The target is ribosome-binding factor A from Ignavibacteriota.

Target sequence: MSVRQEKISSLIQETLSNIFLQKVLDPELGLVTITKTKVTPDLKIAKVYLSVYEKDKRSYVLEHIESIKGFIRSELAKKVNLRYTPELQFYIDDTMDYVEKMNEIFNNLKDDSNKENEAN

Starting minibinder: HGPATEEENARALLLIHALQERLFNFLAAKRRIRRQLRANRGDRALRRALRRRARRLKRRLLRAIRRYRREGARAEQFQRQFRIMEQVVEQN

All structures and binding effects here are computed predictions, not measurements.

## Mutant 1: E7L

The starting design is our first reference. Its Glu7, on helix 1, only grazes target Tyr98. Would you expect E7L to destabilise the complex?

Result: No, predicted stability stays about the same. Leu7 brushes target Val99 instead, so the position seems too peripheral to matter much. We keep Glu7.

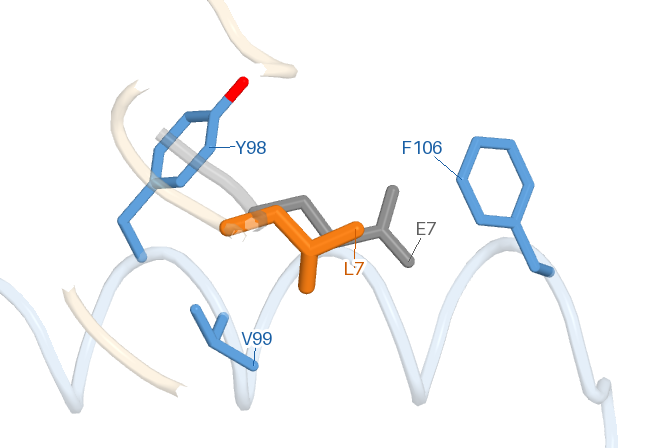
E7L near target Tyr98 and Val99, with the old side chain gray, the new one orange and target residues blue. Throughout, dashed lines are the polar contacts of just the one model drawn; the text goes by what most predictions agree on, which may be fewer bonds.

## Mutant 2: H17F

Binder His17, on helix 1, sits against target Leu31, Val32, Ser51 and Tyr53, hydrogen bonding to the serine. If your budget only covers mutants that improve binding, does H17F qualify?

Result: It qualifies; predicted binding goes up sharply. Phe17 keeps those neighbours without the hydrogen bond, and this largely hydrophobic patch probably prefers a nonpolar ring. This mutant becomes the reference.

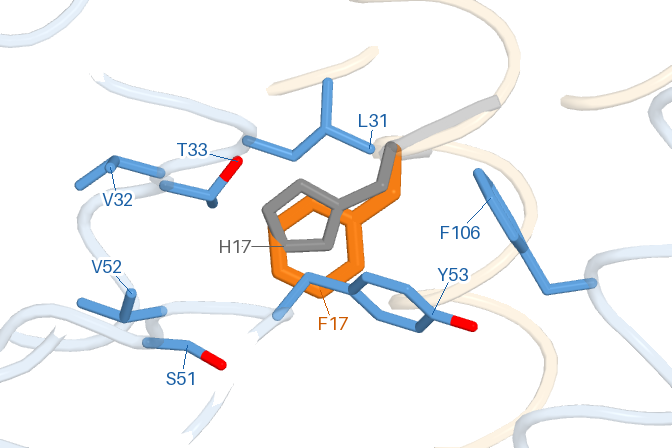
H17F among target Leu31, Val32, Ser51 and Tyr53, with the old binder laid onto the new pose.

## Mutant 3: R22Y and I84H

Binder Arg22, on helix 1, skims target Ser113, while Ile84, on helix 3, rests on target Glu14, Ser17 and Asn18. Would the R22Y and I84H mutant bind more weakly than the reference, or more strongly?

Result: Far more weakly, the prediction says. Tyr22 hydrogen bonds to target Asn117, but His84 holds only target Glu14. A polar ring may fit this target helix poorly, though the mutations are not tested apart. Neither is kept.

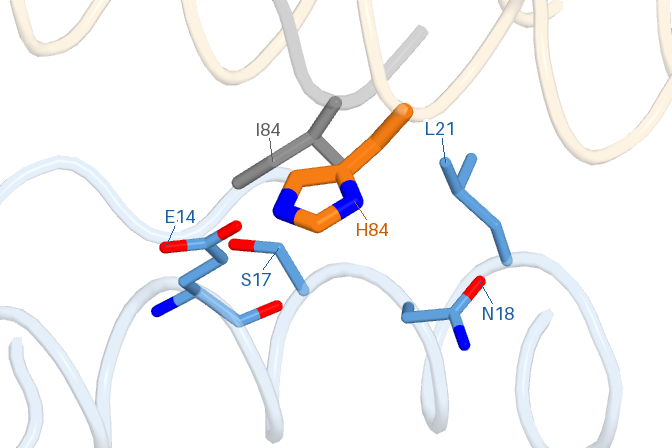
I84H beside target Glu14, Ser17 and Asn18.

## Mutant 4: L15D and F78V

Binder Leu15, on helix 1, contacts target Leu109, and Phe78, on helix 3, covers target Thr35. In which direction do L15D and F78V push binding?

Result: Downward, as modelled, so the reference stands. Neither new residue keeps a consistent target contact. Aspartate is a poor partner for leucine and valine has less reach than phenylalanine, so either could be responsible.

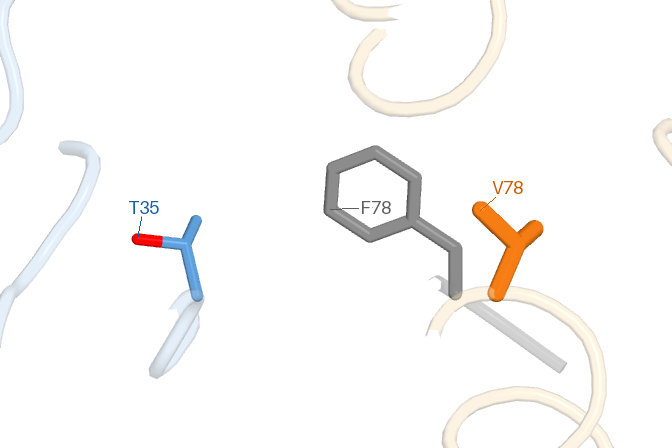
F78V next to target Thr35.

## Mutant 5: L14A

Binder Leu14, on helix 1, nestles among target Tyr53, Met102, Ile105 and Phe106. Does L14A improve or worsen binding?

Result: It worsens predicted binding. Of those target residues, Ala14 reaches only Ile105 and Phe106, probably leaving a hydrophobic hollow underfilled. Leu14 stays.

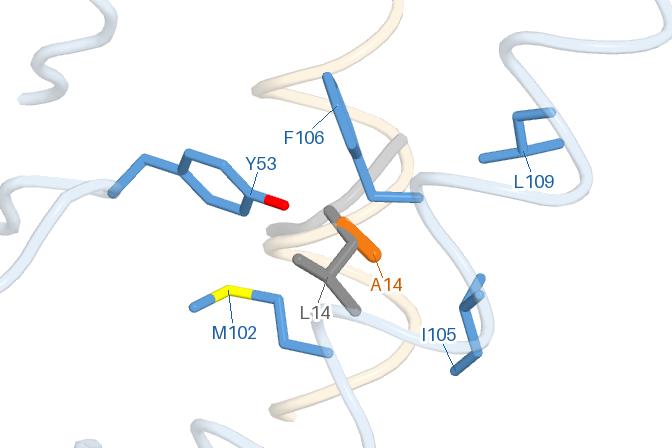
L14A among target Tyr53, Met102, Ile105 and Phe106.

## Mutant 6: A10V

Binder Ala10, on helix 1, touches target Val99. Can you order A10V without worrying about losing binding?

Result: Yes, binding is expected to hold steady. Val10 meets target Met96 and Tyr98 instead, apparently an even trade of nonpolar contacts. The reference is unchanged.

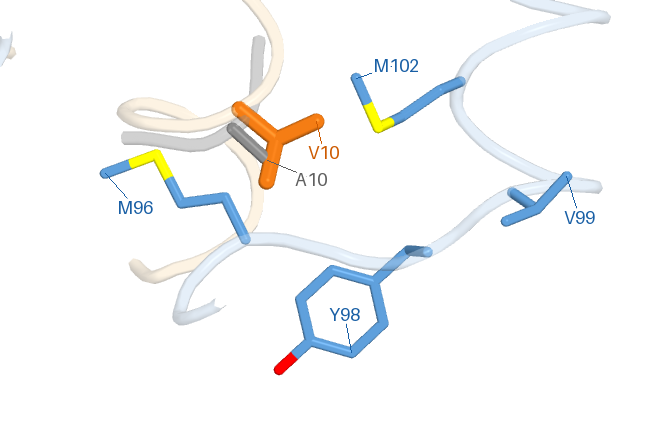
A10V near target Met96, Tyr98 and Val99.

## Mutant 7: L13E and R60K

Binder Leu13, on helix 1, lies against target Thr33, Ser51 and Met96. Arg60, on helix 2, just reaches target Asn117. Would you expect L13E with R60K to destabilise the complex?

Result: Yes, the predicted loss is large, and both are dropped. Glu13 hydrogen bonds to target Ser51 and still touches Met96, while Lys60 has no lasting contact. Partly burying a negative charge seems a likelier cause than the conservative lysine swap.

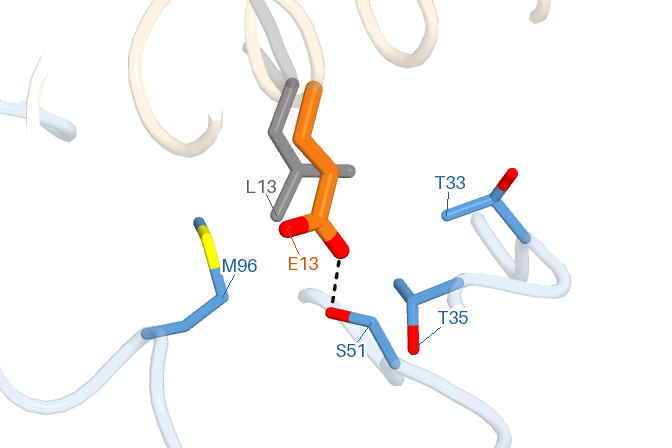
L13E beside target Thr33, Ser51 and Met96.

## Mutant 8: A10I

Back at binder Ala10, beside target Val99, isoleucine adds more bulk than valine. Does A10I earn a place in a budget reserved for improvements?

Result: It doesn't; computed binding is flat. Ile10 contacts target Met96 and Met102, while binder Glu6 loses its contact with target Tyr98. Extra bulk seems to rearrange contacts without net benefit, so alanine stays.

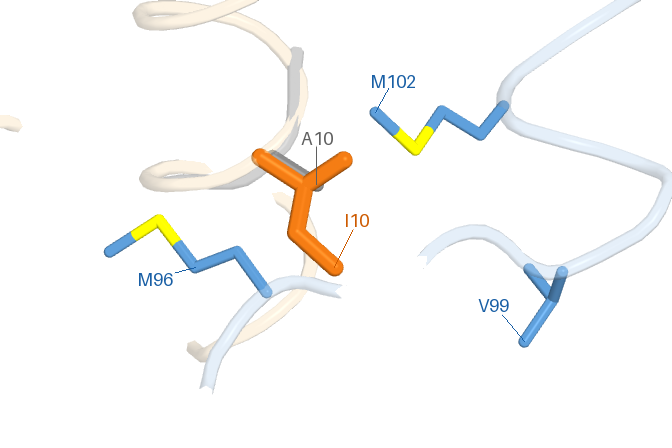
A10I near target Met96, Val99 and Met102.

## Mutant 9: R63K and I84Y

Binder Arg63, on helix 2, has no regular target partner, whereas Ile84 lies on target Glu14, Ser17 and Asn18. Would R63K with I84Y make binding weaker or stronger?

Result: Much weaker in the prediction, so neither is adopted. Lys63 remains unengaged, and Tyr84 loses target Asn18. The binder shifts, and its Gln20 and Leu23 come away from target Leu21. The large ring probably does not fit the space isoleucine occupies.

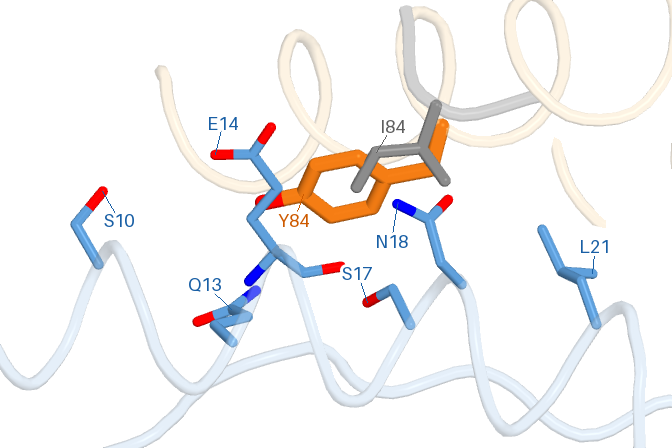
I84Y beside target Glu14, Ser17, Asn18 and Leu21.

## Mutant 10: R80L

Binder Arg80, on helix 3, hydrogen bonds to target Ser10 and Gln13 and forms a salt bridge with Glu14. Which way does R80L push binding?

Result: Nowhere; predicted binding stays put, as does the reference. Leu80 leans on target Gln13 and Glu14, and binder Gln81 gains hydrogen bonds to target Thr33 and the Ile34 backbone. These may offset the lost polar contacts.

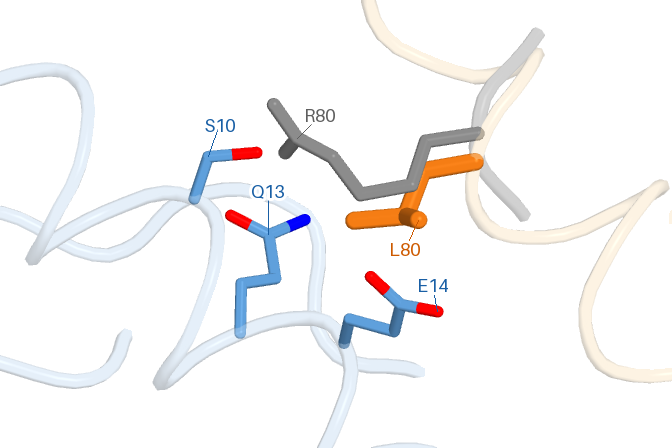
R80L near target Ser10, Gln13 and Glu14.

## Mutant 11: I84N

Asparagine is close in size to binder Ile84, which meets target Glu14, Ser17 and Asn18. Can you tell whether I84N improves or worsens binding?

Result: It worsens modelled binding and is set aside. Asn84 makes only glancing contacts. Although these target residues are polar, a snug nonpolar side chain appears to suit them better than an amide.

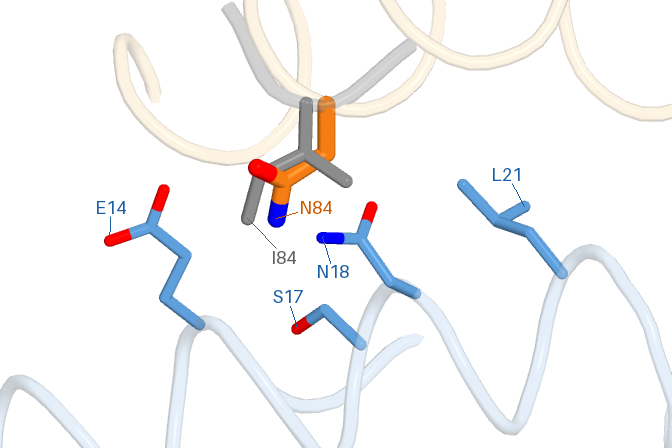
I84N beside target Glu14, Ser17, Asn18 and Leu21.

## Mutant 12: E21G and R67L

Binder Glu21, on helix 1, forms a salt bridge with target Lys110, as Arg67, on helix 2, does with target Glu116. Can you order E21G with R67L without risking binding?

Result: No, binding is predicted to drop, so we keep neither. Gly21 only skims target Leu31, and Leu67 finds no stable partner. The lost charge pairs may explain this, and glycine could also loosen the helix.

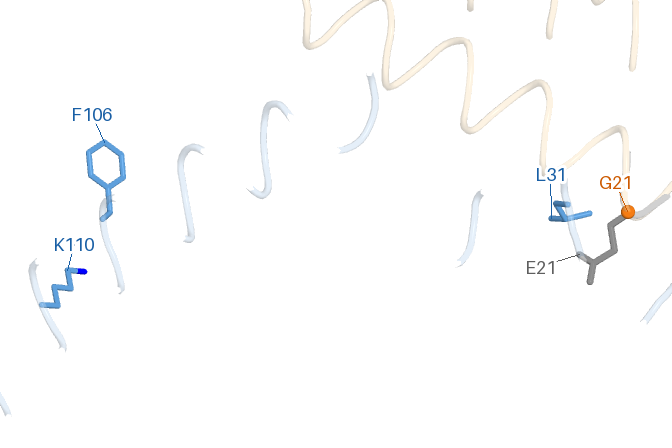
E21G near target Leu31, Phe106 and Lys110.

## Mutant 13: Y68G

Binder Tyr68, on helix 2, makes only faint contact with target Leu109. Would you expect Y68G to destabilise the complex?

Result: Yes, the modelled complex is strongly destabilised, and Tyr68 stays. Gly68 loses that faint contact, which hardly explains so large an effect. Replacing a big ring with flexible glycine may undermine the binder's own fold.

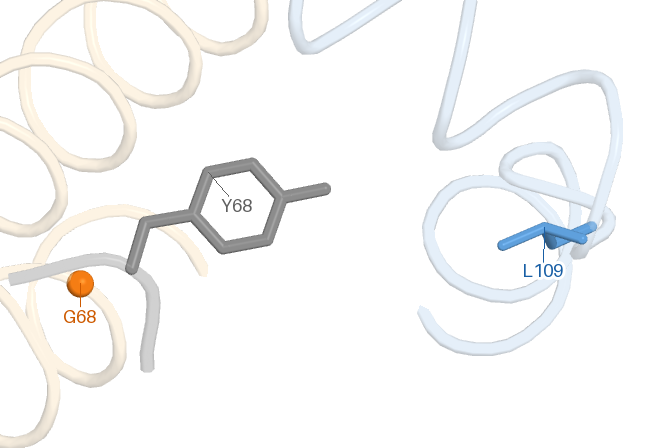
Y68G next to target Leu109.

## Mutant 14: L14K and R83K

Binder Leu14 sits among target Tyr53, Met102, Ile105 and Phe106, and Arg83, on helix 3, forms a salt bridge with target Glu14. If you can only afford improvements, does L14K with R83K qualify?

Result: It doesn't; predicted binding falls steeply, and the reference stands. The binder cannot be placed reliably, so its new contacts are unknown. Lys83 preserves the positive charge, making a lysine in Leu14's hydrophobic surroundings the likelier problem.

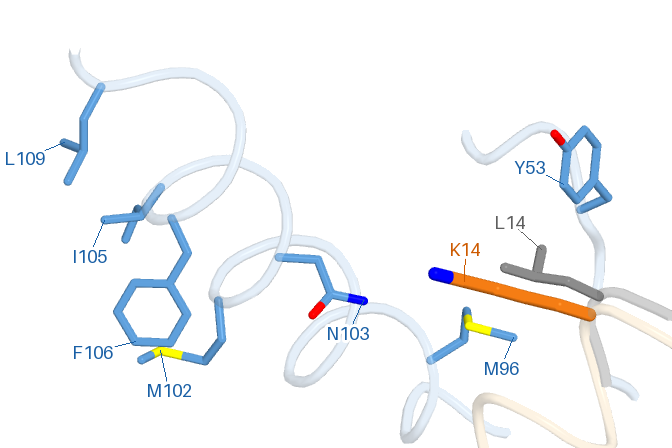
L14K with target Tyr53, Met102, Ile105 and Phe106.

## Mutant 15: L23Y

Binder Leu23, on helix 1, rests against target Leu21. Would L23Y make binding weaker or stronger than in the reference?

Result: Stronger, by prediction, and this mutant becomes the reference. Tyr23 keeps the contact and adds a hydrogen bond to the backbone of target Leu21, a residue that binder Met85 now touches too. Tyrosine probably helps by offering both a nonpolar face and a hydroxyl.

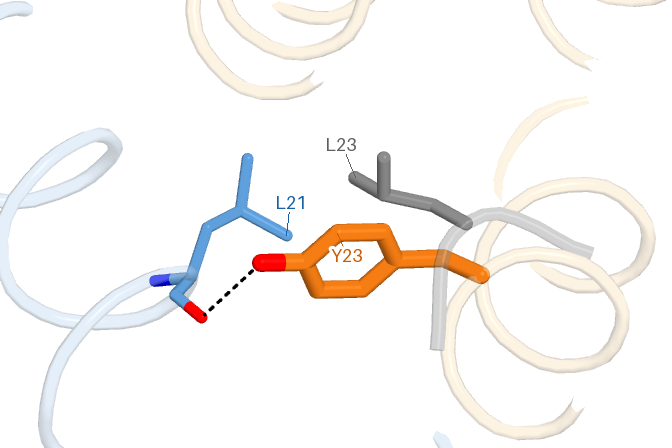
L23Y against target Leu21.

## Mutant 16: R80F and I84V

Binder Arg80 hydrogen bonds to target Ser10 and Gln13 and lies along Glu14. Binder Ile84 still covers target Glu14, Ser17 and Asn18. In which direction do R80F and I84V push binding?

Result: Upward, as computed, and both join the reference. Phe80 spans target Gln13, Ile34 and Thr35, while Val84 keeps isoleucine's partners. Binder Gln77 gains a hydrogen bond to the target's Thr35 backbone, and Gln81 gains one to target Thr33. The ring's reach and valine's compactness may seat helix 3 better, but neither can be credited alone.

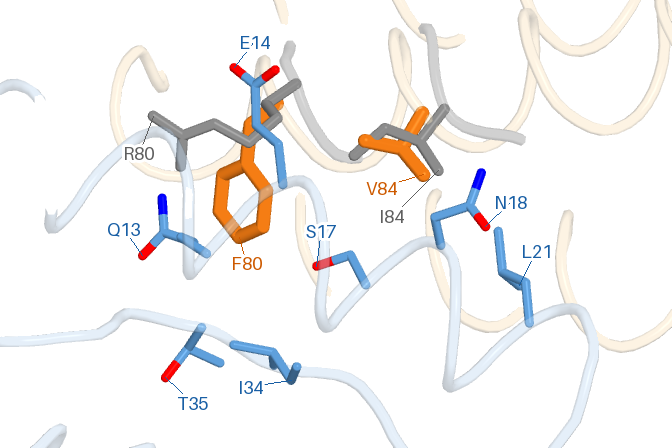
R80F and I84V among target Gln13, Glu14, Ser17, Asn18, Ile34 and Thr35.

## Mutant 17: F78Q and R83N

Binder Phe78 lies over target Thr35, and Arg83 pairs with target Glu14. Does F78Q with R83N improve or worsen binding?

Result: Neither; the prediction looks neutral, and the reference holds. Gln78 hydrogen bonds to the backbone of target Thr35, while Asn83 gives up the salt bridge. A gain and a loss may be cancelling.

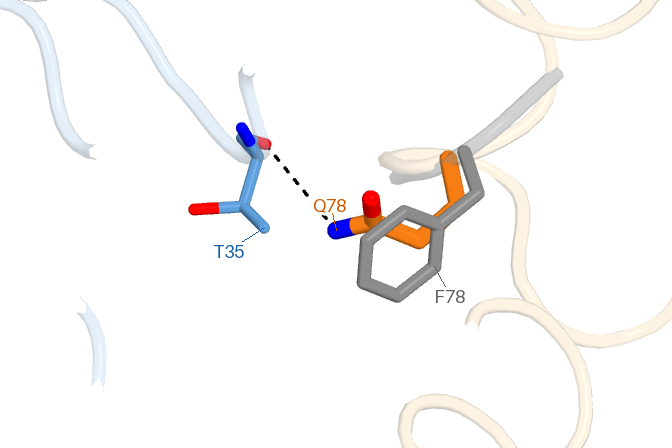
F78Q next to target Thr35.

## Mutant 18: L13H and F80T

Binder Leu13 now touches target Ser51, Thr95 and Met96, while binder Phe80 meets target Gln13, Ile34 and Thr35. Can you order L13H with F80T without fear of losing binding?

Result: Yes, predicted binding holds steady, though neither is carried forward. His13 hydrogen bonds to target Ser51 and keeps Met96, and Thr80 contacts target Gln13 and Glu14. Histidine may be tolerated because, unlike glutamate, it is usually uncharged. The ring at position 80 seems dispensable in this pairing.

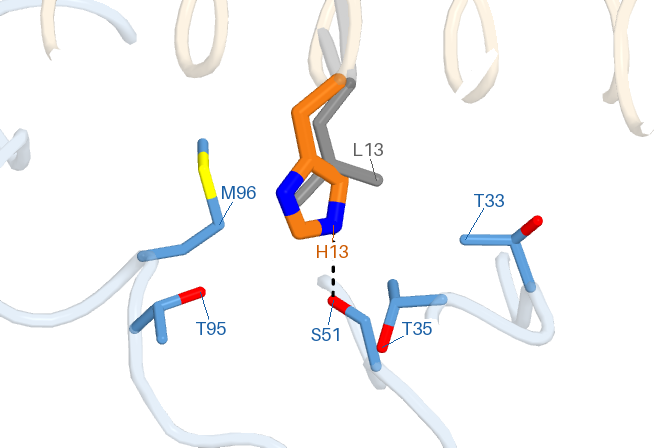
L13H near target Ser51, Thr95 and Met96, with the old binder laid onto the new pose.

## Mutant 19: R83S

Binder Arg83, the salt bridge partner of target Glu14, now changes alone. Would you expect R83S to destabilise the complex?

Result: Yes, the complex is predicted to be less stable, so Arg83 stays. Ser83 no longer engages the target, and binder Gln77 and Phe80 lose contacts with target Thr35 and Ile34, respectively. The salt bridge probably helps, and Gln78 may mask its loss in mutant 17.

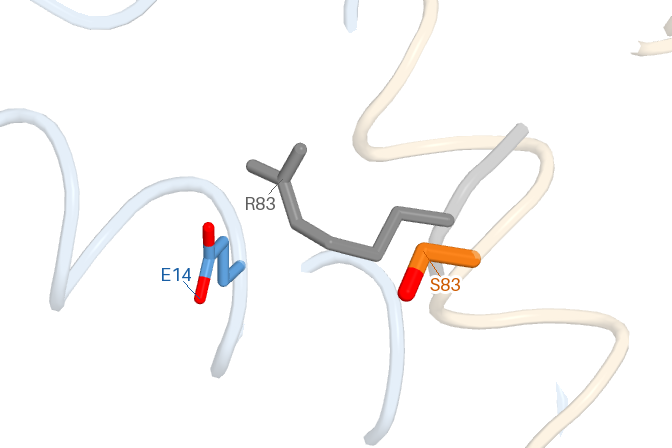
R83S next to target Glu14.

## The design and its target

The best design overall carries H17F, L23Y, R80F and I84V. It is predicted to bind far better than the start, with a confidently modelled interface.

Final sequence: HGPATEEENARALLLIFALQERYFNFLAAKRRIRRQLRANRGDRALRRALRRRARRLKRRLLRAIRRYRREGARAEQFQFQFRVMEQVVEQN

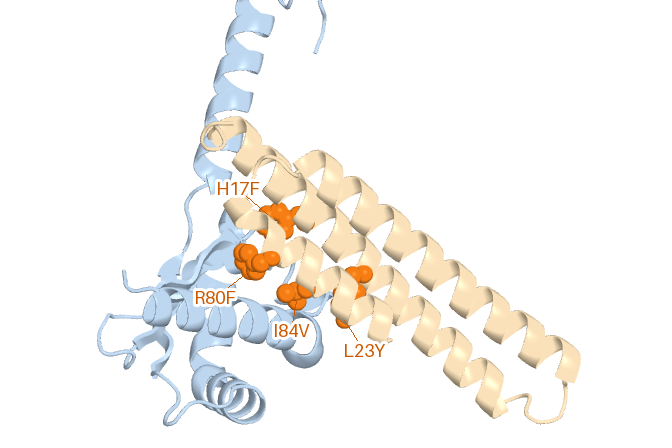
The final complex, with the target pale blue, the binder pale orange and side chains that differ from the start as orange spheres.

The predictions favor an interface carried by binder helices 1 and 3. On helix 1, they favor phenylalanine at 17 for the patch around target Leu31 and Tyr53, a leucine-sized hydrophobic residue at 14, and tyrosine at 23 to reach the backbone of target Leu21. Position 13 seems to want an uncharged side chain, while extra bulk at 10 adds little.

On helix 3, they favor compact, nonpolar valine or isoleucine at 84 and arginine at 83 opposite target Glu14. Position 80 is more permissive, though phenylalanine there does best when paired with Val84.

The predictions argue against rings or polar residues at 84, charges at 13 and 14, and glycine at 68, where a side chain with little target contact still matters. Paired mutations also suggest caution about removing the contacts at 15 and 78 or the salt bridges at 21 and 67.